Engineer: The target is a pyridoxamine 5'-phosphate oxidase N-terminal domain-containing protein from Pseudonocardiaceae: MDRPTFAVQDLLDESRLPASVATTSGRGNPALAMMWFVAEEGRFWFHTPVSDGAPSPFLAAARDNREVAVMVATFAPPDDVRQLRTSGPARLEAKDLARIRRIYERYIPGWSPDWAKHAASPDARLWSMSPDRGMAVTYPGLENRPVFRWTNPAEAPFSS

The starting design is a 75-residue minibinder: SEEEKKQQEAMAKAAKKKVEKTKKALRKSGASKLYEKILDLLLKELQKAAKNGDPNFGQIKDALFSYIIQVLTQQ

Folding the sequences together gives this model.
Amino acid sequence: MDRPTFAVQDLLDESRLPASVATTSGRGNPALAMMWFVAEEGRFWFHTPVSDGAPSPFLAAARDNREVAVMVATFAPPDDVRQLRTSGPARLEAKDLARIRRIYERYIPGWSPDWAKHAASPDARLWSMSPDRGMAVTYPGLENRPVFRWTNPAEAPFSS
Amino acid sequence: SEEEKKQQEAMAKAAKKKVEKTKKALRKSGASKLYEKILDLLLKELQKAAKNGDPNFGQIKDALFSYIIQVLTQQ
Repeated sequence: MDRPTFAVQDLLDESRLPASVATTSGRGNPALAMMWFVAEEGRFWFHTPVSDGAPSPFLAAARDNREVAVMVATFAPPDDVRQLRTSGPARLEAKDLARIRRIYERYIPGWSPDWAKHAASPDARLWSMSPDRGMAVTYPGLENRPVFRWTNPAEAPFSS
Repeated sequence: SEEEKKQQEAMAKAAKKKVEKTKKALRKSGASKLYEKILDLLLKELQKAAKNGDPNFGQIKDALFSYIIQVLTQQ
């Protein structure tokens, strides 16, 4: 199996890039949102506030271990068009304050007591998804192999 | 520079208006109050960065607008 034509970990480590995240709600309707994330320990990790009303379709998917899709991408053609798309089951996670901090620290320049208070809030949940299958796509290497695909989780093109 | 700081203060003022509009939309949709708390925290940090000439102003600005988009897309 060939390797991607770009370093996927570099894409995932770029600060300020959110993930686009998709799932099917409990009613069967598509849900699509942008979320801050961290990619660690072979998973994508998210921190989502609990709604007073109808639950987040993403938290519901995580509770039910349903499929979630994740995309992280740049789009500055022709020089910078890189995309990772992946899908796999989600799950709720036990509170892990260090992990939650690392999600936010990708986007904010410093950690404060106010951020620590938010991370500890019982009104938000940590959850994750497994990148069981997916594809990595680039435009600048468009010749023969612009797309790398995997369906075996062990072959996912990023570490941790 | 004085021009940079003036521009940053104007951007922070405009950002405040965007945060207030976002909070109104969140309340109308019944979204978690935690979203509003994070928006307030990011705005406070942006205003402080503009006031102090903090080199992290741009990163804080990007985080604030990223979070605005994130919360609006989750409703």

How does it sit?

Analyst: All structures and binding effects here are computed rather than measured. Binder helix 2 lays L34 and Y35 against target P49, while I38, L41, L42 and E45 gather around target W115. Helix 3 runs from target P109 past R16 and W36 to a strand, whose backbone hydrogen-bonds with binder Q70, T73 and Q74.

Engineer: Each trial is compared with the incumbent, the best binder so far. Might the L42Y+T73M variant be expected to bind the target more poorly?

Analyst: Yes, far poorer binding is expected. Binder L42 rests against target W115, and T73 hydrogen-bonds to the backbone of target M34. The variant cannot be placed reliably, so crowding by tyrosine and loss of the threonine hydroxyl are only possible causes.

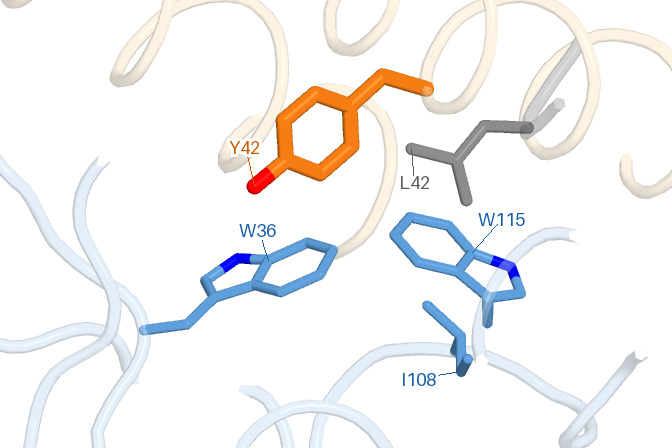
L42Y near target W36, I108 and W115, with the old side chain gray, the new one orange and target residues blue. Here and below, any dashes link polar atoms that lie close in one sampled model; the description keeps to bonds found in a majority of the models.

Engineer: Claim: the G58E+T73L variant is a better binder than the incumbent. Agree or disagree?

Analyst: Disagree; it is predicted to bind far worse. In binder helix 3, G58 has no lasting target contact, while leucine cannot reproduce the hydrogen bond of T73. No dependable pose emerges to show what either substitution does.

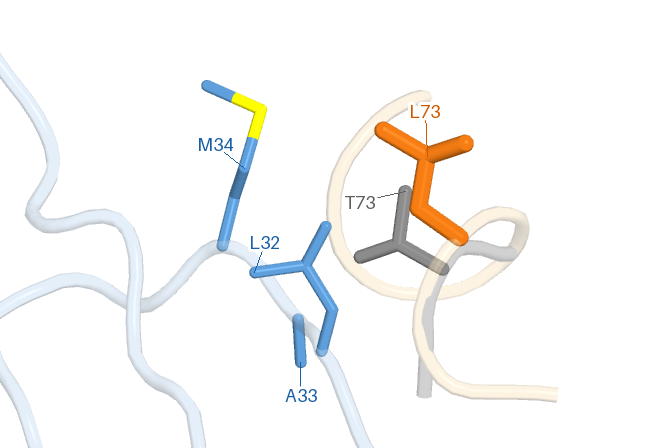
T73L beside target L32, A33 and M34.

Engineer: How does Q59Y+Q70M look for binding?

Analyst: Poor; predicted binding deteriorates. Binder Y59 lies against target R16 and Y107 through P109, and M70 still touches target M34 through W36. But the glutamines' hydrogen bonds to the backbone of target Y107 and W36 are gone, and packing apparently fails to compensate.

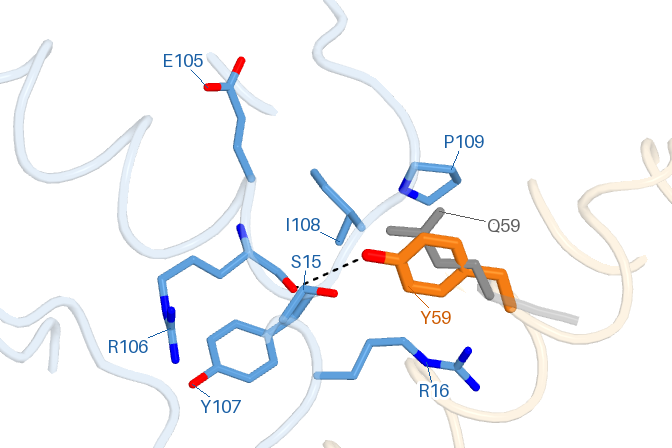
Q59Y with target R16, Y107, I108 and P109.

Engineer: Might G58M+T73M be expected to bind more poorly?

Analyst: Yes, poorer binding is expected. Binder M58, like glycine, finds no steady partner. M73 touches target M34 without threonine's backbone bond, and neighbouring binder Q74 loses its own bond there, which suggests a looser hold on the strand.

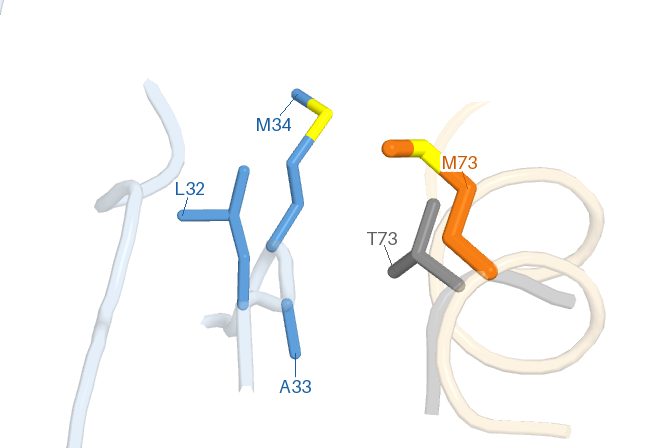
T73M beside target L32, A33 and M34.

Engineer: Claim: L34N+Y35F binds better than the incumbent. Agree or disagree?

Analyst: Disagree; it is expected to bind worse. Early in helix 2, L34 nestles among target P49, H118 and D123, whereas asparagine only grazes the surface. Binder F35 reaches those three residues, but seemingly cannot make up for the leucine.

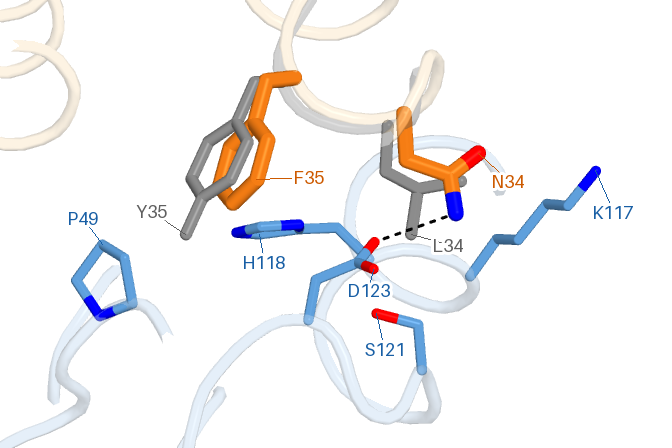
L34N+Y35F, with the old binder laid onto the new pose, near target P49, H118 and D123.

Engineer: How does E45R+N56D look?

Analyst: Poor; modelled binding weakens. Binder E45 hydrogen-bonds to target W115, and N56 touches target P109. The new pose is uncertain, but arginine cannot accept a bond from the tryptophan's ring NH as glutamate can, which may matter.

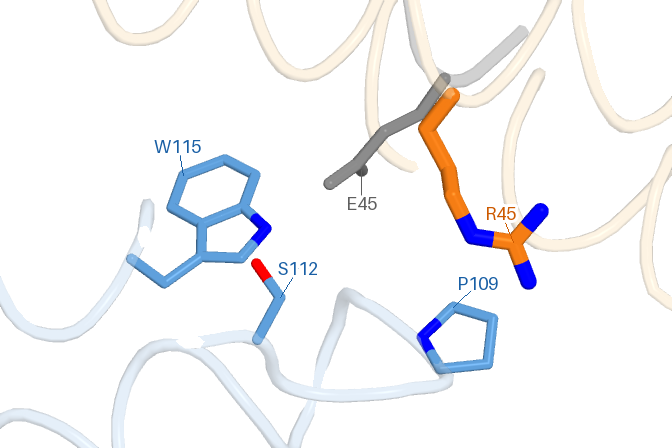
E45R near target P109, S112 and W115.

Engineer: Might Q70M+T73Y be expected to bind more poorly?

Analyst: Yes, that is the prediction. Binder M70 stays against target M34 through W36, but Y73 only skims target L32, and both positions lose their hydrogen bonds to the target backbone. Binder S66 also parts from target W36, so this end of helix 3 appears less well anchored.

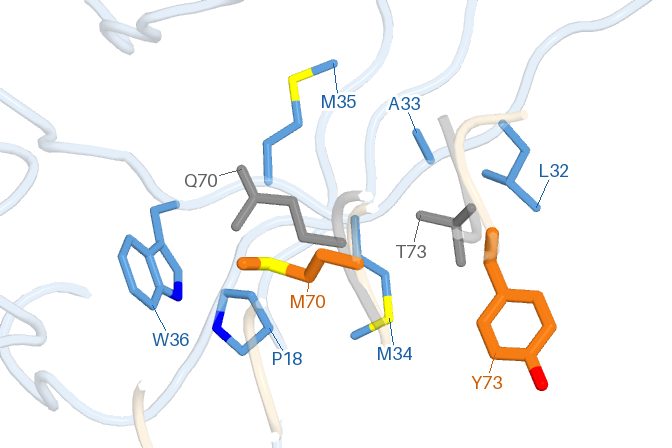
Q70M+T73Y near target L32, A33, M34, M35 and W36.

Engineer: Claim: I38D+D62N is a better binder than the incumbent. Agree or disagree?

Analyst: Disagree; predicted binding is worse. Binder I38 sits against target W115 and H118, and D62 forms a salt bridge with target R16. The pair puts charge at a packing position and removes it from an ion pair. Either could hurt, and there is no trustworthy pose to consult.

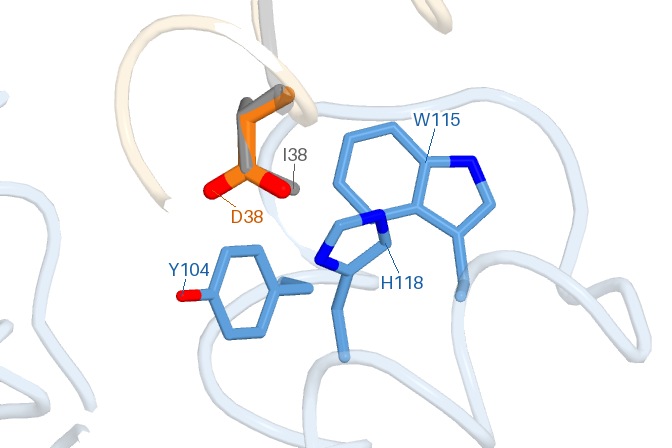
I38D near target Y104, W115 and H118.

Engineer: How does L34A+Y35D look for binding?

Analyst: Poor; computed binding declines. Both smaller residues still touch target P49, but alanine falls short of target H118 and D123. Binder Q70 and Q74 also lose contacts around the strand, so the disturbance seems to spread to helix 3.

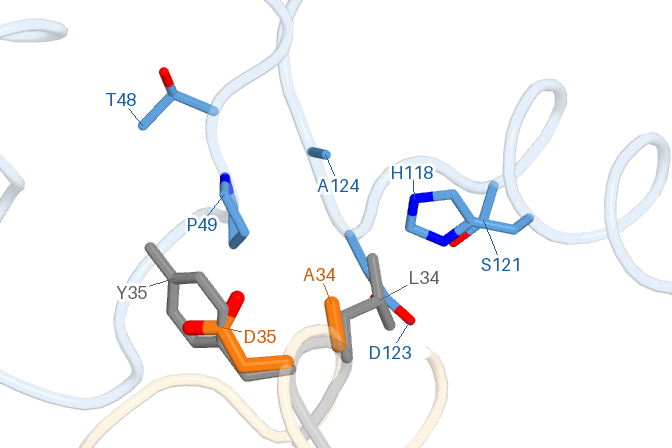
L34A+Y35D with target P49, H118 and D123.

Engineer: Might E45W+T73F be expected to bind more poorly?

Analyst: Yes, predicted binding falls sharply. Bulky rings replace the binder's hydrogen-bond partners for target W115 and M34. With no credible placement for the variant, lost bonds and crowding both remain plausible.

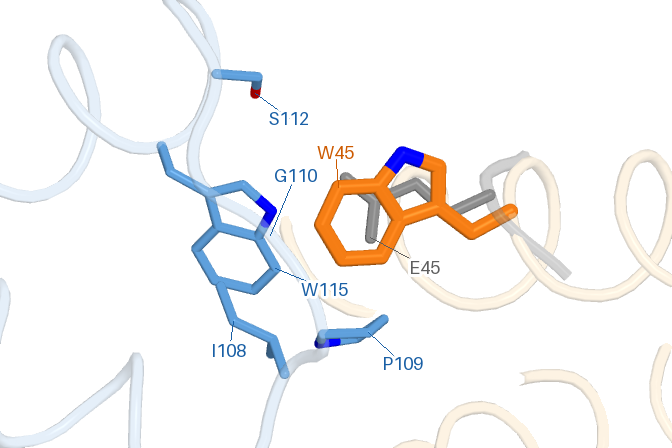
E45W near target I108, P109, S112 and W115.

Engineer: Claim: L42M+Q59E binds better than the incumbent. Agree or disagree?

Analyst: Disagree; much poorer binding is expected. Binder L42 contacts target W115, and Q59 bonds to the backbone of target Y107. Glutamate cannot donate a hydrogen bond to a carbonyl, and methionine is more flexible than leucine, but the pose is too uncertain to confirm either explanation.

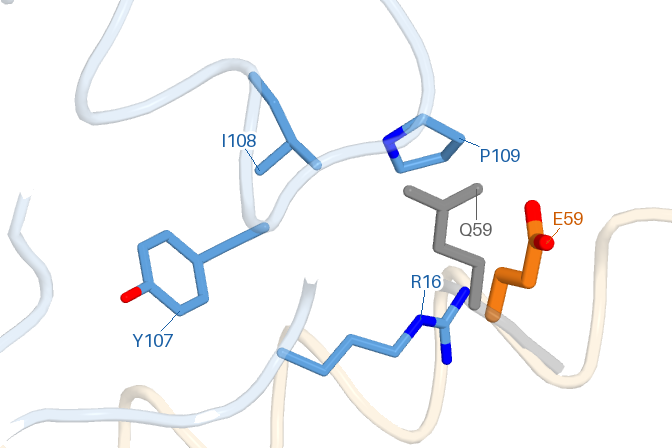
Q59E near target R16, Y107, I108 and P109.

Engineer: How does N56D+Q74E look?

Analyst: Promising: predicted binding improves, and both substitutions carry forward. At opposite ends of helix 3, D56 stays against target P109, while E74 keeps target M35 but gives up target A33 and the M34 backbone bond. These contacts do not explain the gain.

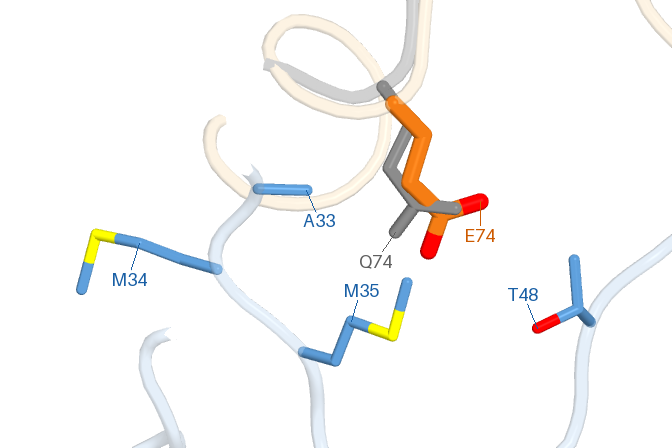
Q74E with target A33, M34, M35 and T48.

Engineer: Might L34F+E45D be expected to bind more poorly?

Analyst: No; predicted binding is similar, so the incumbent stays. Binder F34 adds contacts with target H47, D123 and A124, and D45 preserves the bond to target W115. However, binder D62 loses its salt bridge to target R16; gains and losses may cancel.

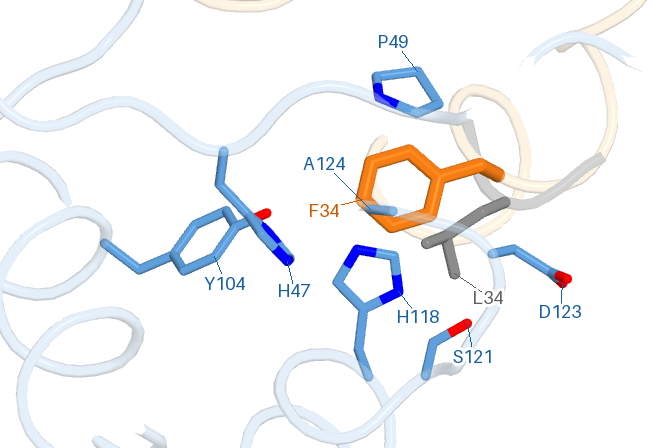
L34F among target H47, P49, H118, S121, D123 and A124.

Engineer: Claim: D54S+Q59R is a better binder than the incumbent. Agree or disagree?

Analyst: Agree, it is expected to bind better, and it becomes the incumbent. Binder loop position 54 has no steady contact either way. R59 trades glutamine's bond to target Y107 for backbone bonds to target E105 and I108. Arginine's multiple donors plausibly suit these carbonyls despite the like charge of target R16 nearby, though D54S may also contribute.

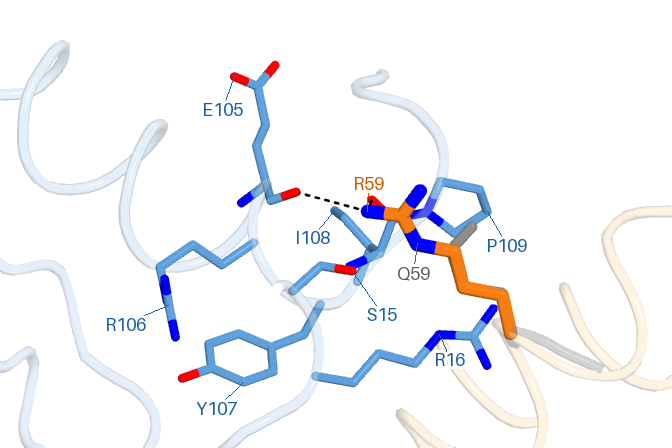
Q59R with target R16, E105, Y107, I108 and P109.

Engineer: How does A14E+K18A look for binding?

Analyst: Very poor; modelled binding is far worse. Both positions lie in binder helix 1, without steady target contact before or after. Binder S32 loses a backbone bond to target S51, which hardly explains so large a drop. An effect on the binder's fold or charge is possible.

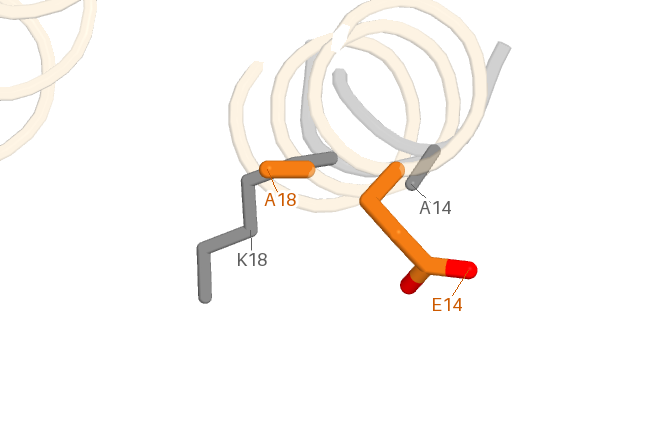
A14E+K18A, with no target residue close enough to draw.

Engineer: Might L42F+Q70L be expected to bind more poorly?

Analyst: Yes, a large loss is predicted. In the incumbent, L42 touches target W36 and W115, and Q70 bonds to the backbone of target W36. Phenylalanine may fit badly, and leucine's side chain cannot hydrogen-bond, but no reliable pose supports either idea.

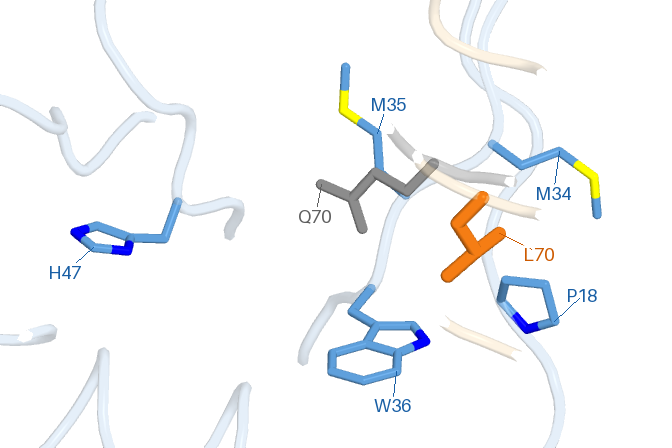
Q70L near target M34, M35 and W36.

Engineer: Claim: D56V+E74M binds better than the incumbent. Agree or disagree?

Analyst: Disagree; far poorer binding is expected. Binder V56 still meets target P109, and M74 touches target A33 as well as M35. Meanwhile, binder loop residues G30 and S32 lose backbone bonds to target D52 and S51. That loosening, or removing the two acids, may outweigh the added packing.

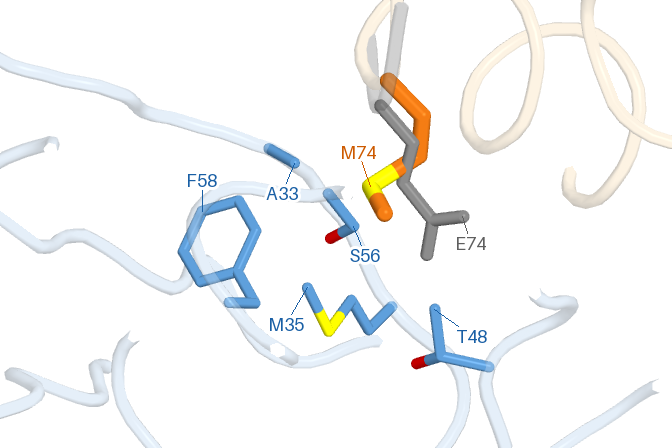
E74M with target A33, M35 and T48.

Engineer: How does K37D+V71A look?

Analyst: Promising: computed binding improves, and both are kept. In helix 2, D37 only brushes target H118, where lysine lies against it; binder position 71 has no steady contact either way. Binder E74 and Q75 gain hydrogen bonds to target T48 and S51, so the benefit may be indirect, through resettling of the binder's tail.

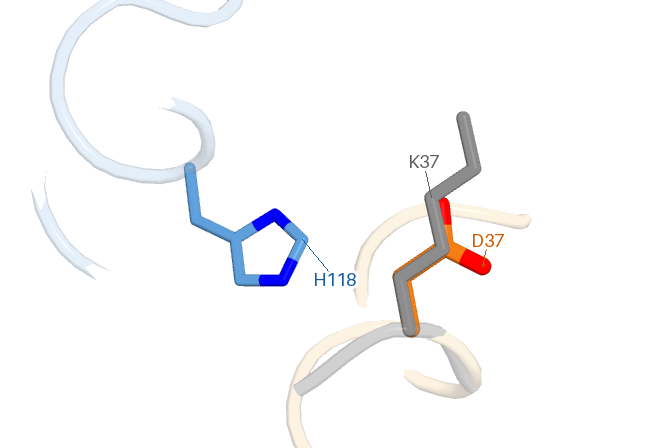
K37D beside target H118.

Engineer: Might D37E+S66E be expected to bind more poorly?

Analyst: Yes, predicted binding deteriorates. Binder E37 meets target H118 more fully, and E66 keeps serine's bond to target W36 while adding packing there and on target M34. Yet binder S32 and R59 lose bonds to target S51 and Y107, and binder L42 leaves target W36. The longer side chains may displace their neighbours.

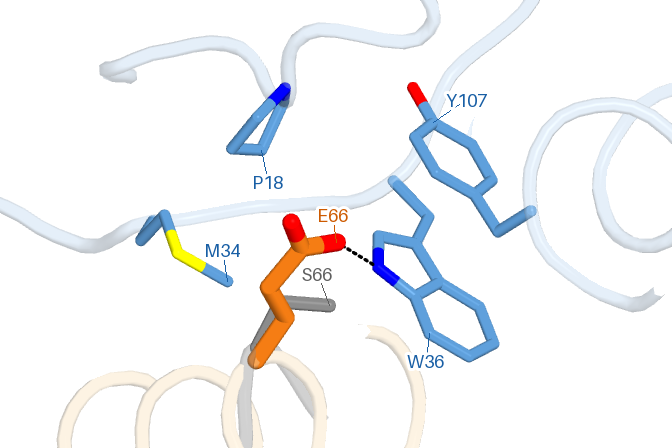
S66E with target P18, M34, W36 and Y107.

Engineer: Which design is best overall?

Analyst: The one carrying K37D+D54S+N56D+Q59R+V71A+Q74E, predicted to bind far better than the start, with a confidently modelled interface: SEEEKKQQEAMAKAAKKKVEKTKKALRKSGASKLYEDILDLLLKELQKAAKNGSPDFGRIKDALFSYIIQALTEQ

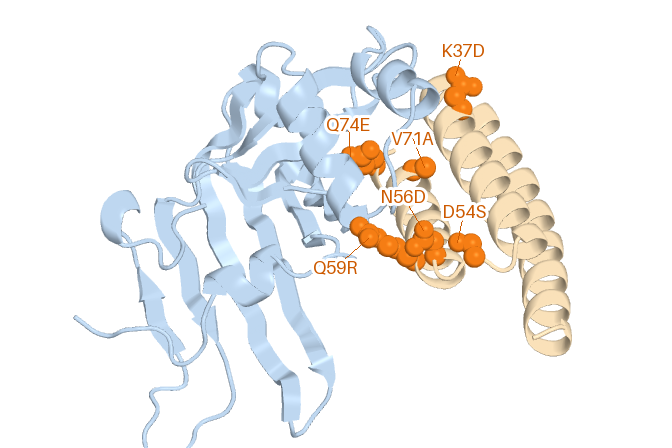
The final complex, with the target pale blue, the binder pale orange and side chains that differ from the start as orange spheres.

Engineer: What does this target want from a binder?

Analyst: The predictions favor a hydrophobic helix 2 face: a sizeable residue at 34 against target P49 and H118, and binder I38, L41 and L42 around target W115, with an acid at 45 to accept its hydrogen bond.

Along helix 3, they favor polar side chains that bond to target backbone: R59 for the stretch from target E105 to I108, and Q70 and T73 for the strand. Binder D62 pairs with target R16, while A63, S66 and Y67 surround target W36. The preferred design also has acids at 37, 56 and 74, and loop bonds to target S51 and D52.

They disfavor swapping binder Q70 or T73 for hydrophobic bulk, replacing L42, shrinking L34, or assuming that helix 1 is free to change. Every trial pairs two substitutions, so these single-position preferences are inferences, but extra packing repeatedly fails to improve predicted binding when hydrogen bonds are lost.